The target is a NifU-like protein involved in Fe-S cluster formation, from Puniceispirillum.

Target sequence: MDALYQKQILSLAHSARASTLDFTPAYTASCNNPVCGDRVTVSIAIKAEHISDINVAVKGCALCEAGAGLLLESARHEHLDRINALGTSLRAFLDTGNEDEKQPGDETSTQIQVFAPVKPISNRHKCVTLAFDAFDEAIGLFRADRDLVKSP

Starting minibinder sequence: MSLEEIIEIYKKNPEEAFELLIELAKNAKTEEEIRELQAKASFLELNFPDKYDAENFDRVHRVMVKRLDELD

Predicted starting complex, target first:
Amino acid sequence: MDALYQKQILSLAHSARASTLDFTPAYTASCNNPVCGDRVTVSIAIKAEHISDINVAVKGCALCEAGAGLLLESARHEHLDRINALGTSLRAFLDTGNEDEKQPGDETSTQIQVFAPVKPISNRHKCVTLAFDAFDEAIGLFRADRDLVKSP
Amino acid sequence: MSLEEIIEIYKKNPEEAFELLIELAKNAKTEEEIRELQAKASFLELNFPDKYDAENFDRVHRVMVKRLDELD
């Protein structure tokens, strides 16, 4: 049994559990996985299309918490498009397994590879990505507001 | 129940391990008890992929999340 994967996954899960909402969020969104009952809520503050602050709140399995932990640790001060791309890379990593030859460059982060043991467990893929789904919804609210304000 | 104990039960009889995890989750009194059970369930799921039983793991996770909601 490889204790390193368990330790790395639990470390990300602890990051998510330690997250507290200590700022006024501009946007908040929640996603559920009805198969296992997981729920993730993402709260963000945005400045100049960068994530100036982020909070995650999770009711779910350890893998759901770990996915939220990856989002939390990756998003702060990043451009929102970069986090959308990270979510896309995570989903591709889980679903296809070997994309290195099709995406030359530096796309695979060390933290995505922590989820390698999840690849054969297809029902847990959604748990790992759920926080990124909630993030994408929160960004959708930002983009809708931006578009609405421009449409008087 | 230790992680080593649930591993031994799971190797011998996965159905017994699933029912034990469900029973412990339903009787849990604190969120920390559920988080420990969730970690044990995820360990089994990740480290024995040749024994993977999607329906039973989904059921175990649903019970645990439901209990978290009840304790909230």

All structures and binding effects described here were computed rather than measured.

## Trial 1: V65Y

For V65Y, the predicted binding verdict was strongly unfavorable. Binder V65, on helix 4, had rested against target G37 and G60, whereas the tyrosine variant could not be placed reliably. Glycines let a partner approach the backbone closely, perhaps too closely for a large ring.

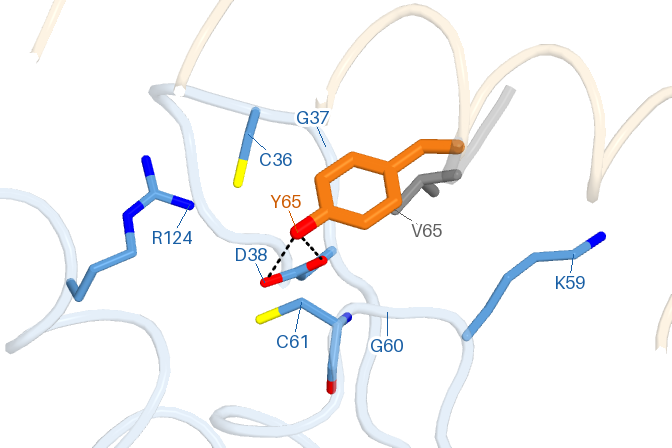
V65Y is shown near target G37 and G60, with the old side chain gray, the new one orange and target residues blue. Only one of the repeated predictions is pictured each time, with dashes for its possible hydrogen bonds; some don't hold up in repeat predictions, and the text doesn't count them.

## Trial 2: D69N

The predicted affinity of the D69N variant came out about even with that of the parent, which was kept. Binder D69, on helix 4, had formed a salt bridge with target R39; neutral asparagine only grazed target K59. That charge pair apparently contributed little.

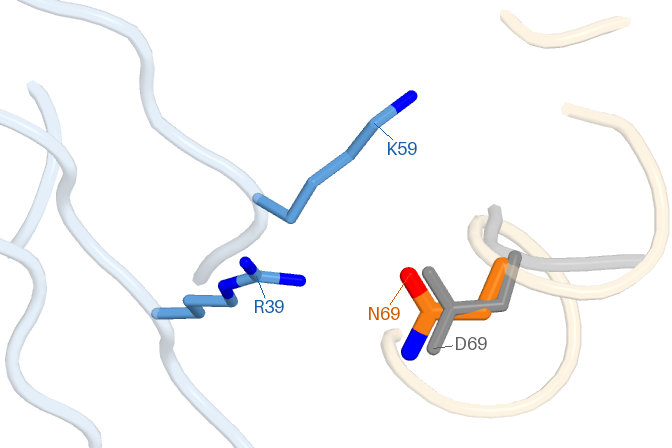
D69N is shown with target R39 and K59.

## Trial 3: E45Q

With E45Q applied, binding was expected to weaken. Binder E45, on helix 3, had lain against target I121 and R124, pairing with the arginine's charge. Glutamine, similar in shape but neutral, gave no dependable model of the complex, so the cause remained uncertain.

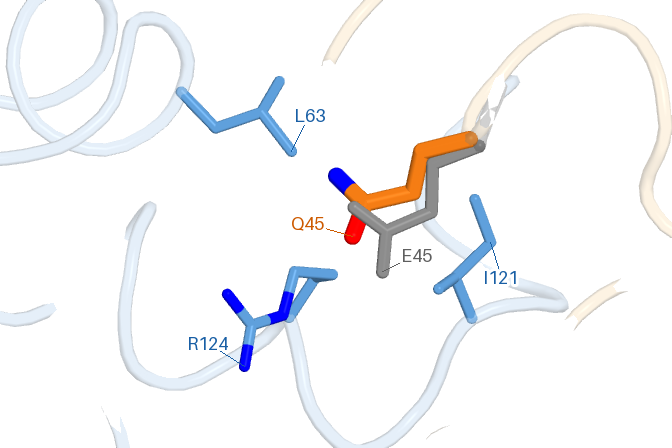
E45Q is shown with target L63, I121 and R124.

## Trial 4: V65N

The V65N variant probably bound better and became the parent. Asparagine kept valine's contact with target G37, gave up G60, and added hydrogen bonds to target D38 and the C36 backbone. A compact amide seemed to suit these exposed polar groups, which valine's side chain cannot hydrogen-bond.

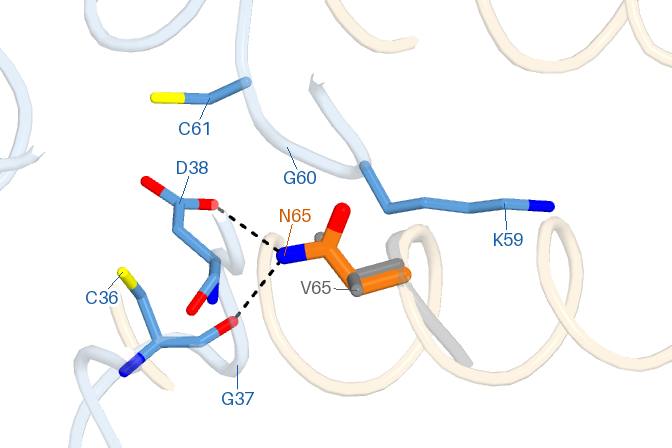
V65N is shown with target C36, G37, D38 and G60.

## Trial 5: Y52G/A54Q

Y52G/A54Q received a favorable prediction, and both substitutions were carried forward. Binder Y52, in a loop, had touched target I121 and hydrogen-bonded to the N123 backbone; glycine made no lasting contact. On helix 4, where A54 had merely touched target N123, glutamine took over both of tyrosine's interactions and added a hydrogen bond to target S122. Neither substitution was tested alone, so the credit could not be divided.

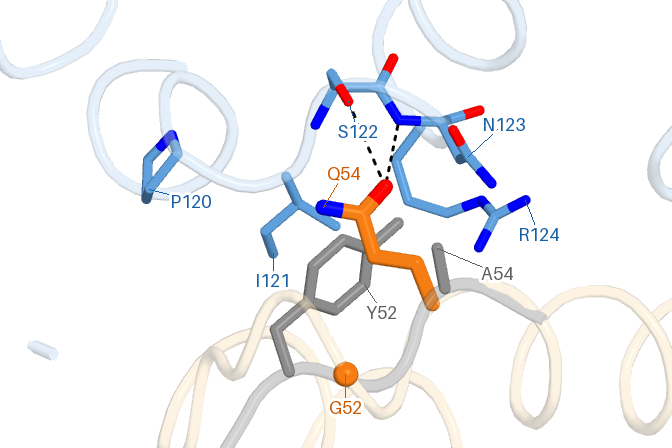
Y52G/A54Q is shown with target I121, S122 and N123.

## Trial 6: E45D

The modelled affinity of the E45D variant fell behind the parent's. Aspartate preserved the salt bridge to target R124 but, being one methylene shorter, lost target I121. Charge alone did not appear sufficient here, and reach may have mattered too.

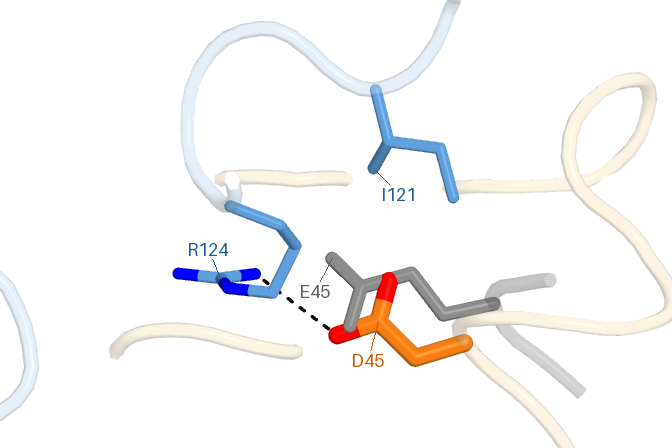
E45D is shown with target I121 and R124.

## Trial 7: Q38V/E45D

When Q38V/E45D was applied, binding was predicted to weaken sharply. Binder Q38, on helix 3, had hydrogen-bonded to the backbone of target G60; valine touched target C61 instead. Binder D45 retained only its salt bridge to target R124. Because E45D alone had cost less in the same parent, valine probably added to the damage, perhaps because its short, β-branched side chain fitted this helical site poorly.

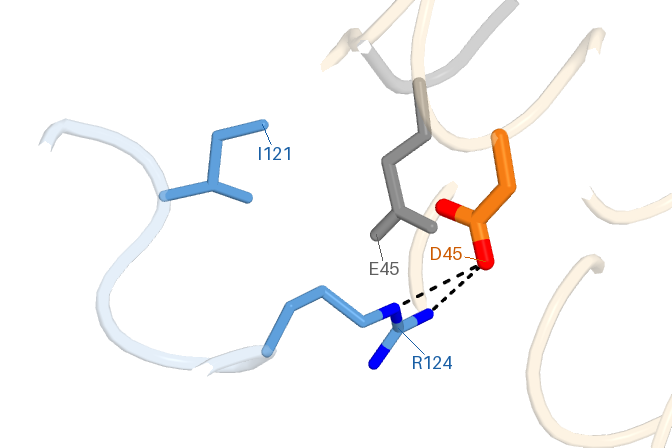
E45D is shown with target I121 and R124.

## Trial 8: L46R/D72K

The L46R/D72K variant probably bound far worse, and its position on the target was uncertain. Binder L46, on helix 3, had nestled among target M1, L63, P117 and V118, while terminal D72 had formed a salt bridge with target K59. Putting a charge in a hydrophobic patch and setting lysine against lysine were both plausible liabilities, but they were not separated.

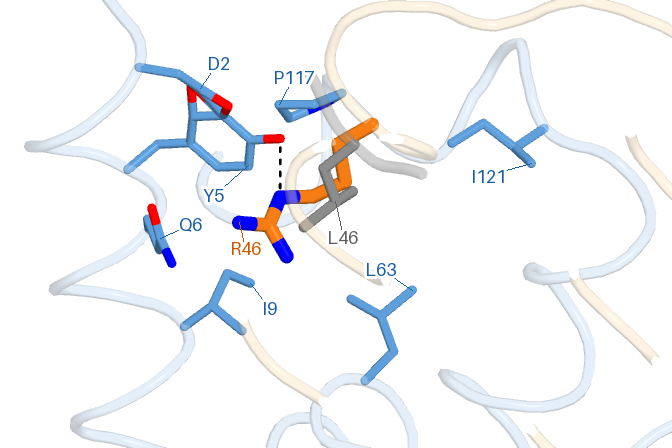
L46R is shown with target residues including L63, P117 and I121.

## Trial 9: D58N

For D58N, the computed verdict was unfavorable. Binder D58, on helix 4, had hydrogen-bonded to target N123 and formed a salt bridge with R124. Asparagine still touched target V35 but offered R124 only a neutral hydrogen bond and lost N123. Nearby binder Q54 also lost its hold on target I121 and S122, suggesting that the carboxylate supported a wider network.

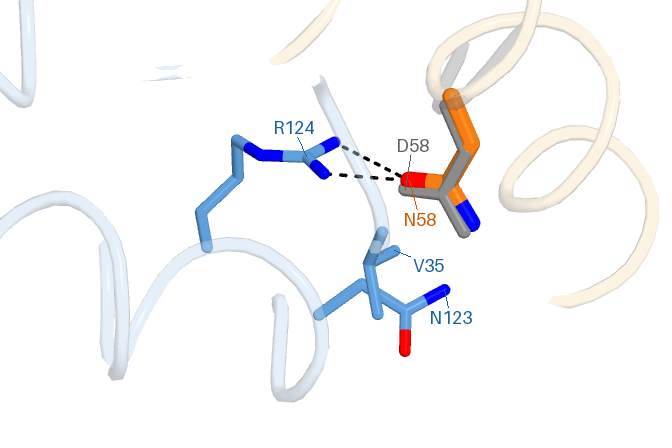
D58N is shown with target V35, N123 and R124.

## Trial 10: L46V

In predicted affinity, the L46V variant was roughly level with the parent, and leucine stayed. The smaller valine lost target V118 but still met M1, L63 and P117. Hydrophobic character seemed more important here than exact size.

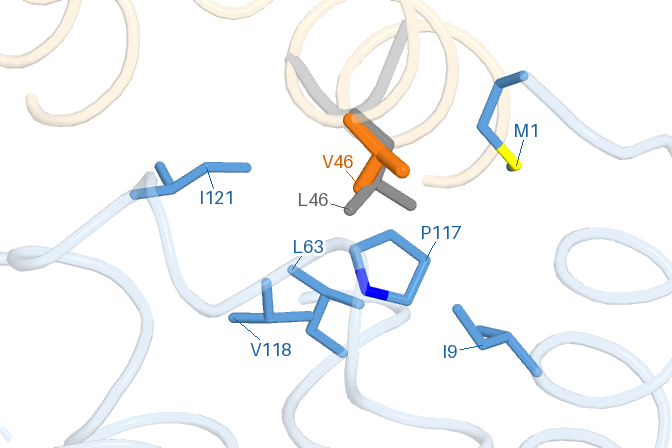
L46V is shown with target M1, L63, P117 and V118.

## Trial 11: H61F

With H61F, binding was expected to strengthen, and the variant became the parent. On helix 4, phenylalanine touched the same target residues as histidine: C36, C61 and R124. Its larger, nonpolar ring probably suited the cysteines better while still lying against the arginine. Elsewhere, binder Q38 gained contact with target C61, and binder F43 with target M1 and I9.

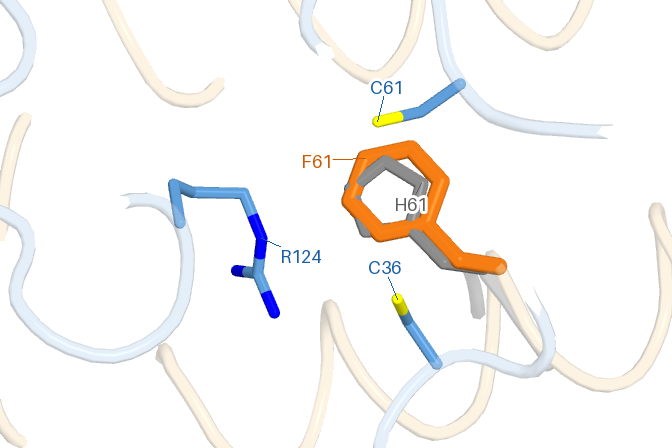
H61F is shown with target C36, C61 and R124.

## Trial 12: F61K

The F61K variant was predicted to bind far worse. Lysine still touched target C36 and R124, but lost target C61 and brought a positive charge close to the arginine. Repulsion and the loss of the ring's broad surface were likely causes.

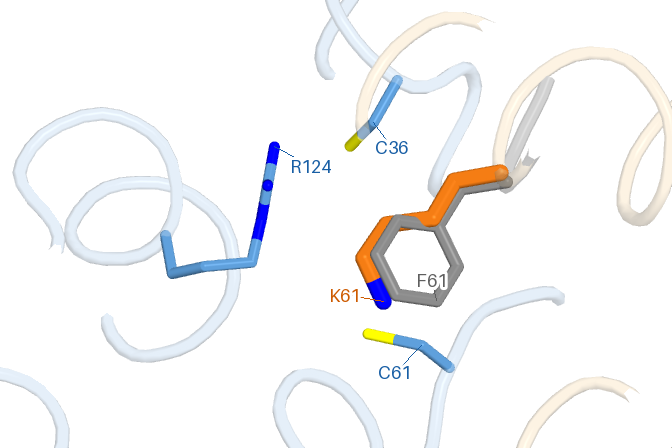
F61K is shown with target C36, C61 and R124.

## Trial 13: E45I

The predicted verdict on E45I was neutral, so glutamate was retained. Isoleucine lay against target R124 without the salt bridge or the I121 contact, while binder Q54 gained a hydrogen bond to R124. The salt bridge thus seemed replaceable, although the contacts did not explain why isoleucine was tolerated when glutamine and aspartate were not.

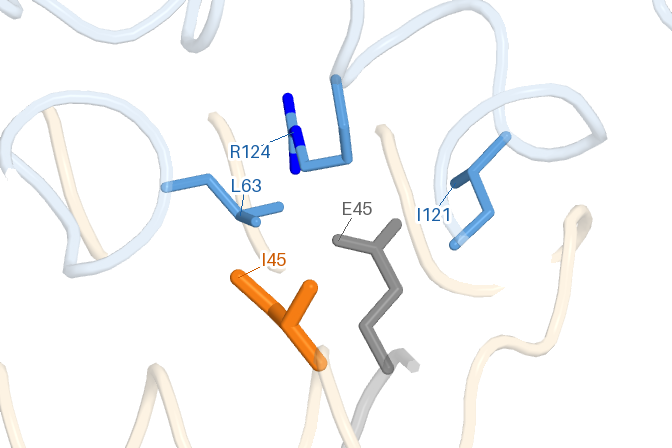
E45I is shown with target L63, I121 and R124.

## Trial 14: Q38L

The computed affinity of the Q38L variant came out ahead, making it the parent. Leucine kept glutamine's contact with target C61 and replaced the hydrogen bond to the G60 backbone with nonpolar packing on that residue. Unlike valine, it reached both residues, and its longer, helix-favoring side chain may have made the exchange worthwhile.

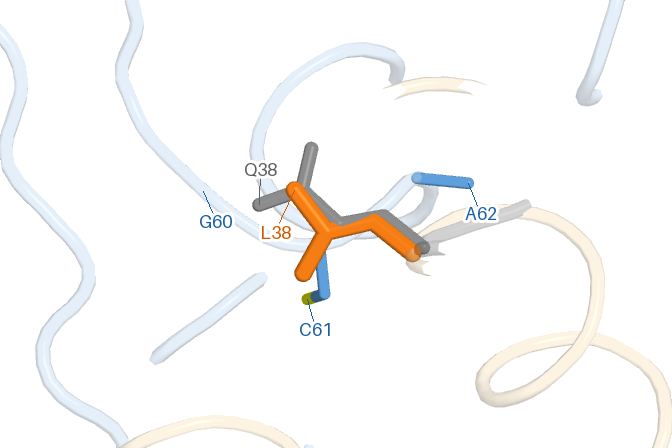
Q38L is shown with target G60, C61 and A62.

## Trial 15: E45L/D50E

When E45L/D50E was introduced, binding was expected to weaken. Binder L45 touched target L63 and R124 but lacked the salt bridge and the I121 contact, and binder L38 lost target C61. Loop position 50 made no persistent contact with either acid. This cast suspicion on leucine at 45, though the pair did not establish its role.

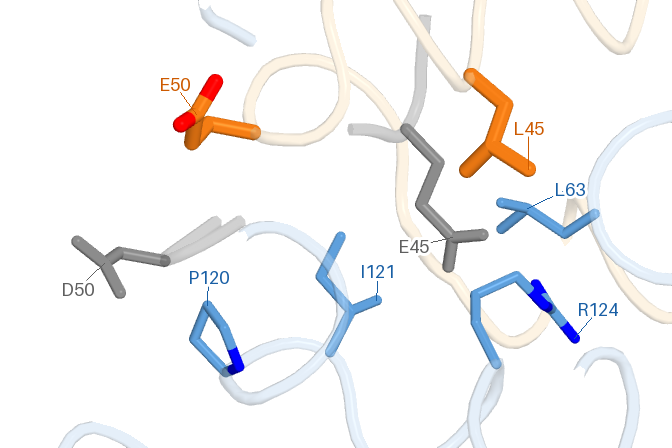
E45L/D50E is shown with target L63, P120, I121 and R124.

## Trial 16: D50N

The D50N variant probably bound about as well as the parent and was not adopted. Neither aspartate nor asparagine engaged the target steadily from this binder loop, consistent with the charge mattering little.

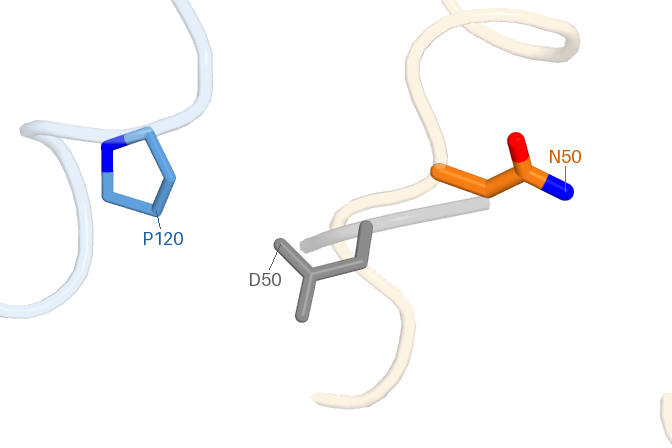
D50N is shown near target P120.

## The final design

The best design carried Q38L, Y52G, A54Q, H61F and V65N. It was predicted to bind far better than the starting minibinder, with a confidently modelled interface.

Final sequence: MSLEEIIEIYKKNPEEAFELLIELAKNAKTEEEIRELLAKASFLELNFPDKGDQENFDRVFRVMNKRLDELD

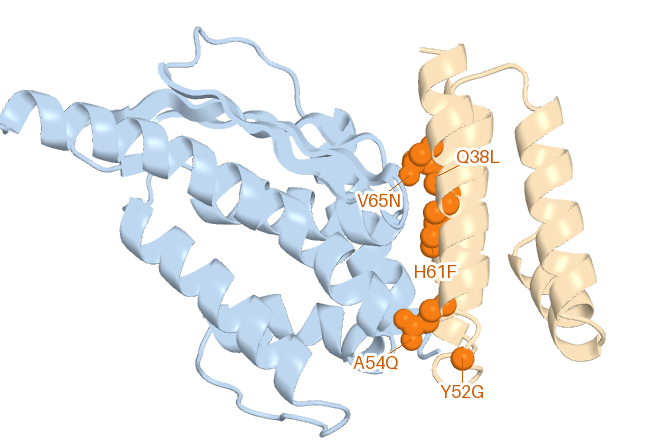
The final complex is shown with the target pale blue, the binder pale orange and the substituted side chains as orange spheres.

## What the target wants

The predictions favored nonpolar side chains from binder helices 3 and 4 around the target's cysteines: leucine at 38 against target G60 and C61, and phenylalanine at 61 against target C36, C61 and R124. Binder position 46 accepted leucine or valine against target M1, L63 and P117, while the untested F43 covered target M1, Q6, I9 and L10.

Among polar contacts, they favored a compact amide at binder position 65 for target D38 and the nearby backbone, and aspartate at 58 for target N123 and R124. Glutamine at 54, paired with glycine at 52, suited target I121 through N123. At binder position 45, nothing surpassed glutamate, although isoleucine roughly matched it. The charges at 50 and 69 appeared dispensable.

The substitutions to avoid, by these predictions, were a bulky ring at binder position 65, a positive charge at 61, loss of the charge at 58, glutamine or aspartate at 45, and probably valine at 38. The pairs L46R/D72K and E45L/D50E were also disfavored.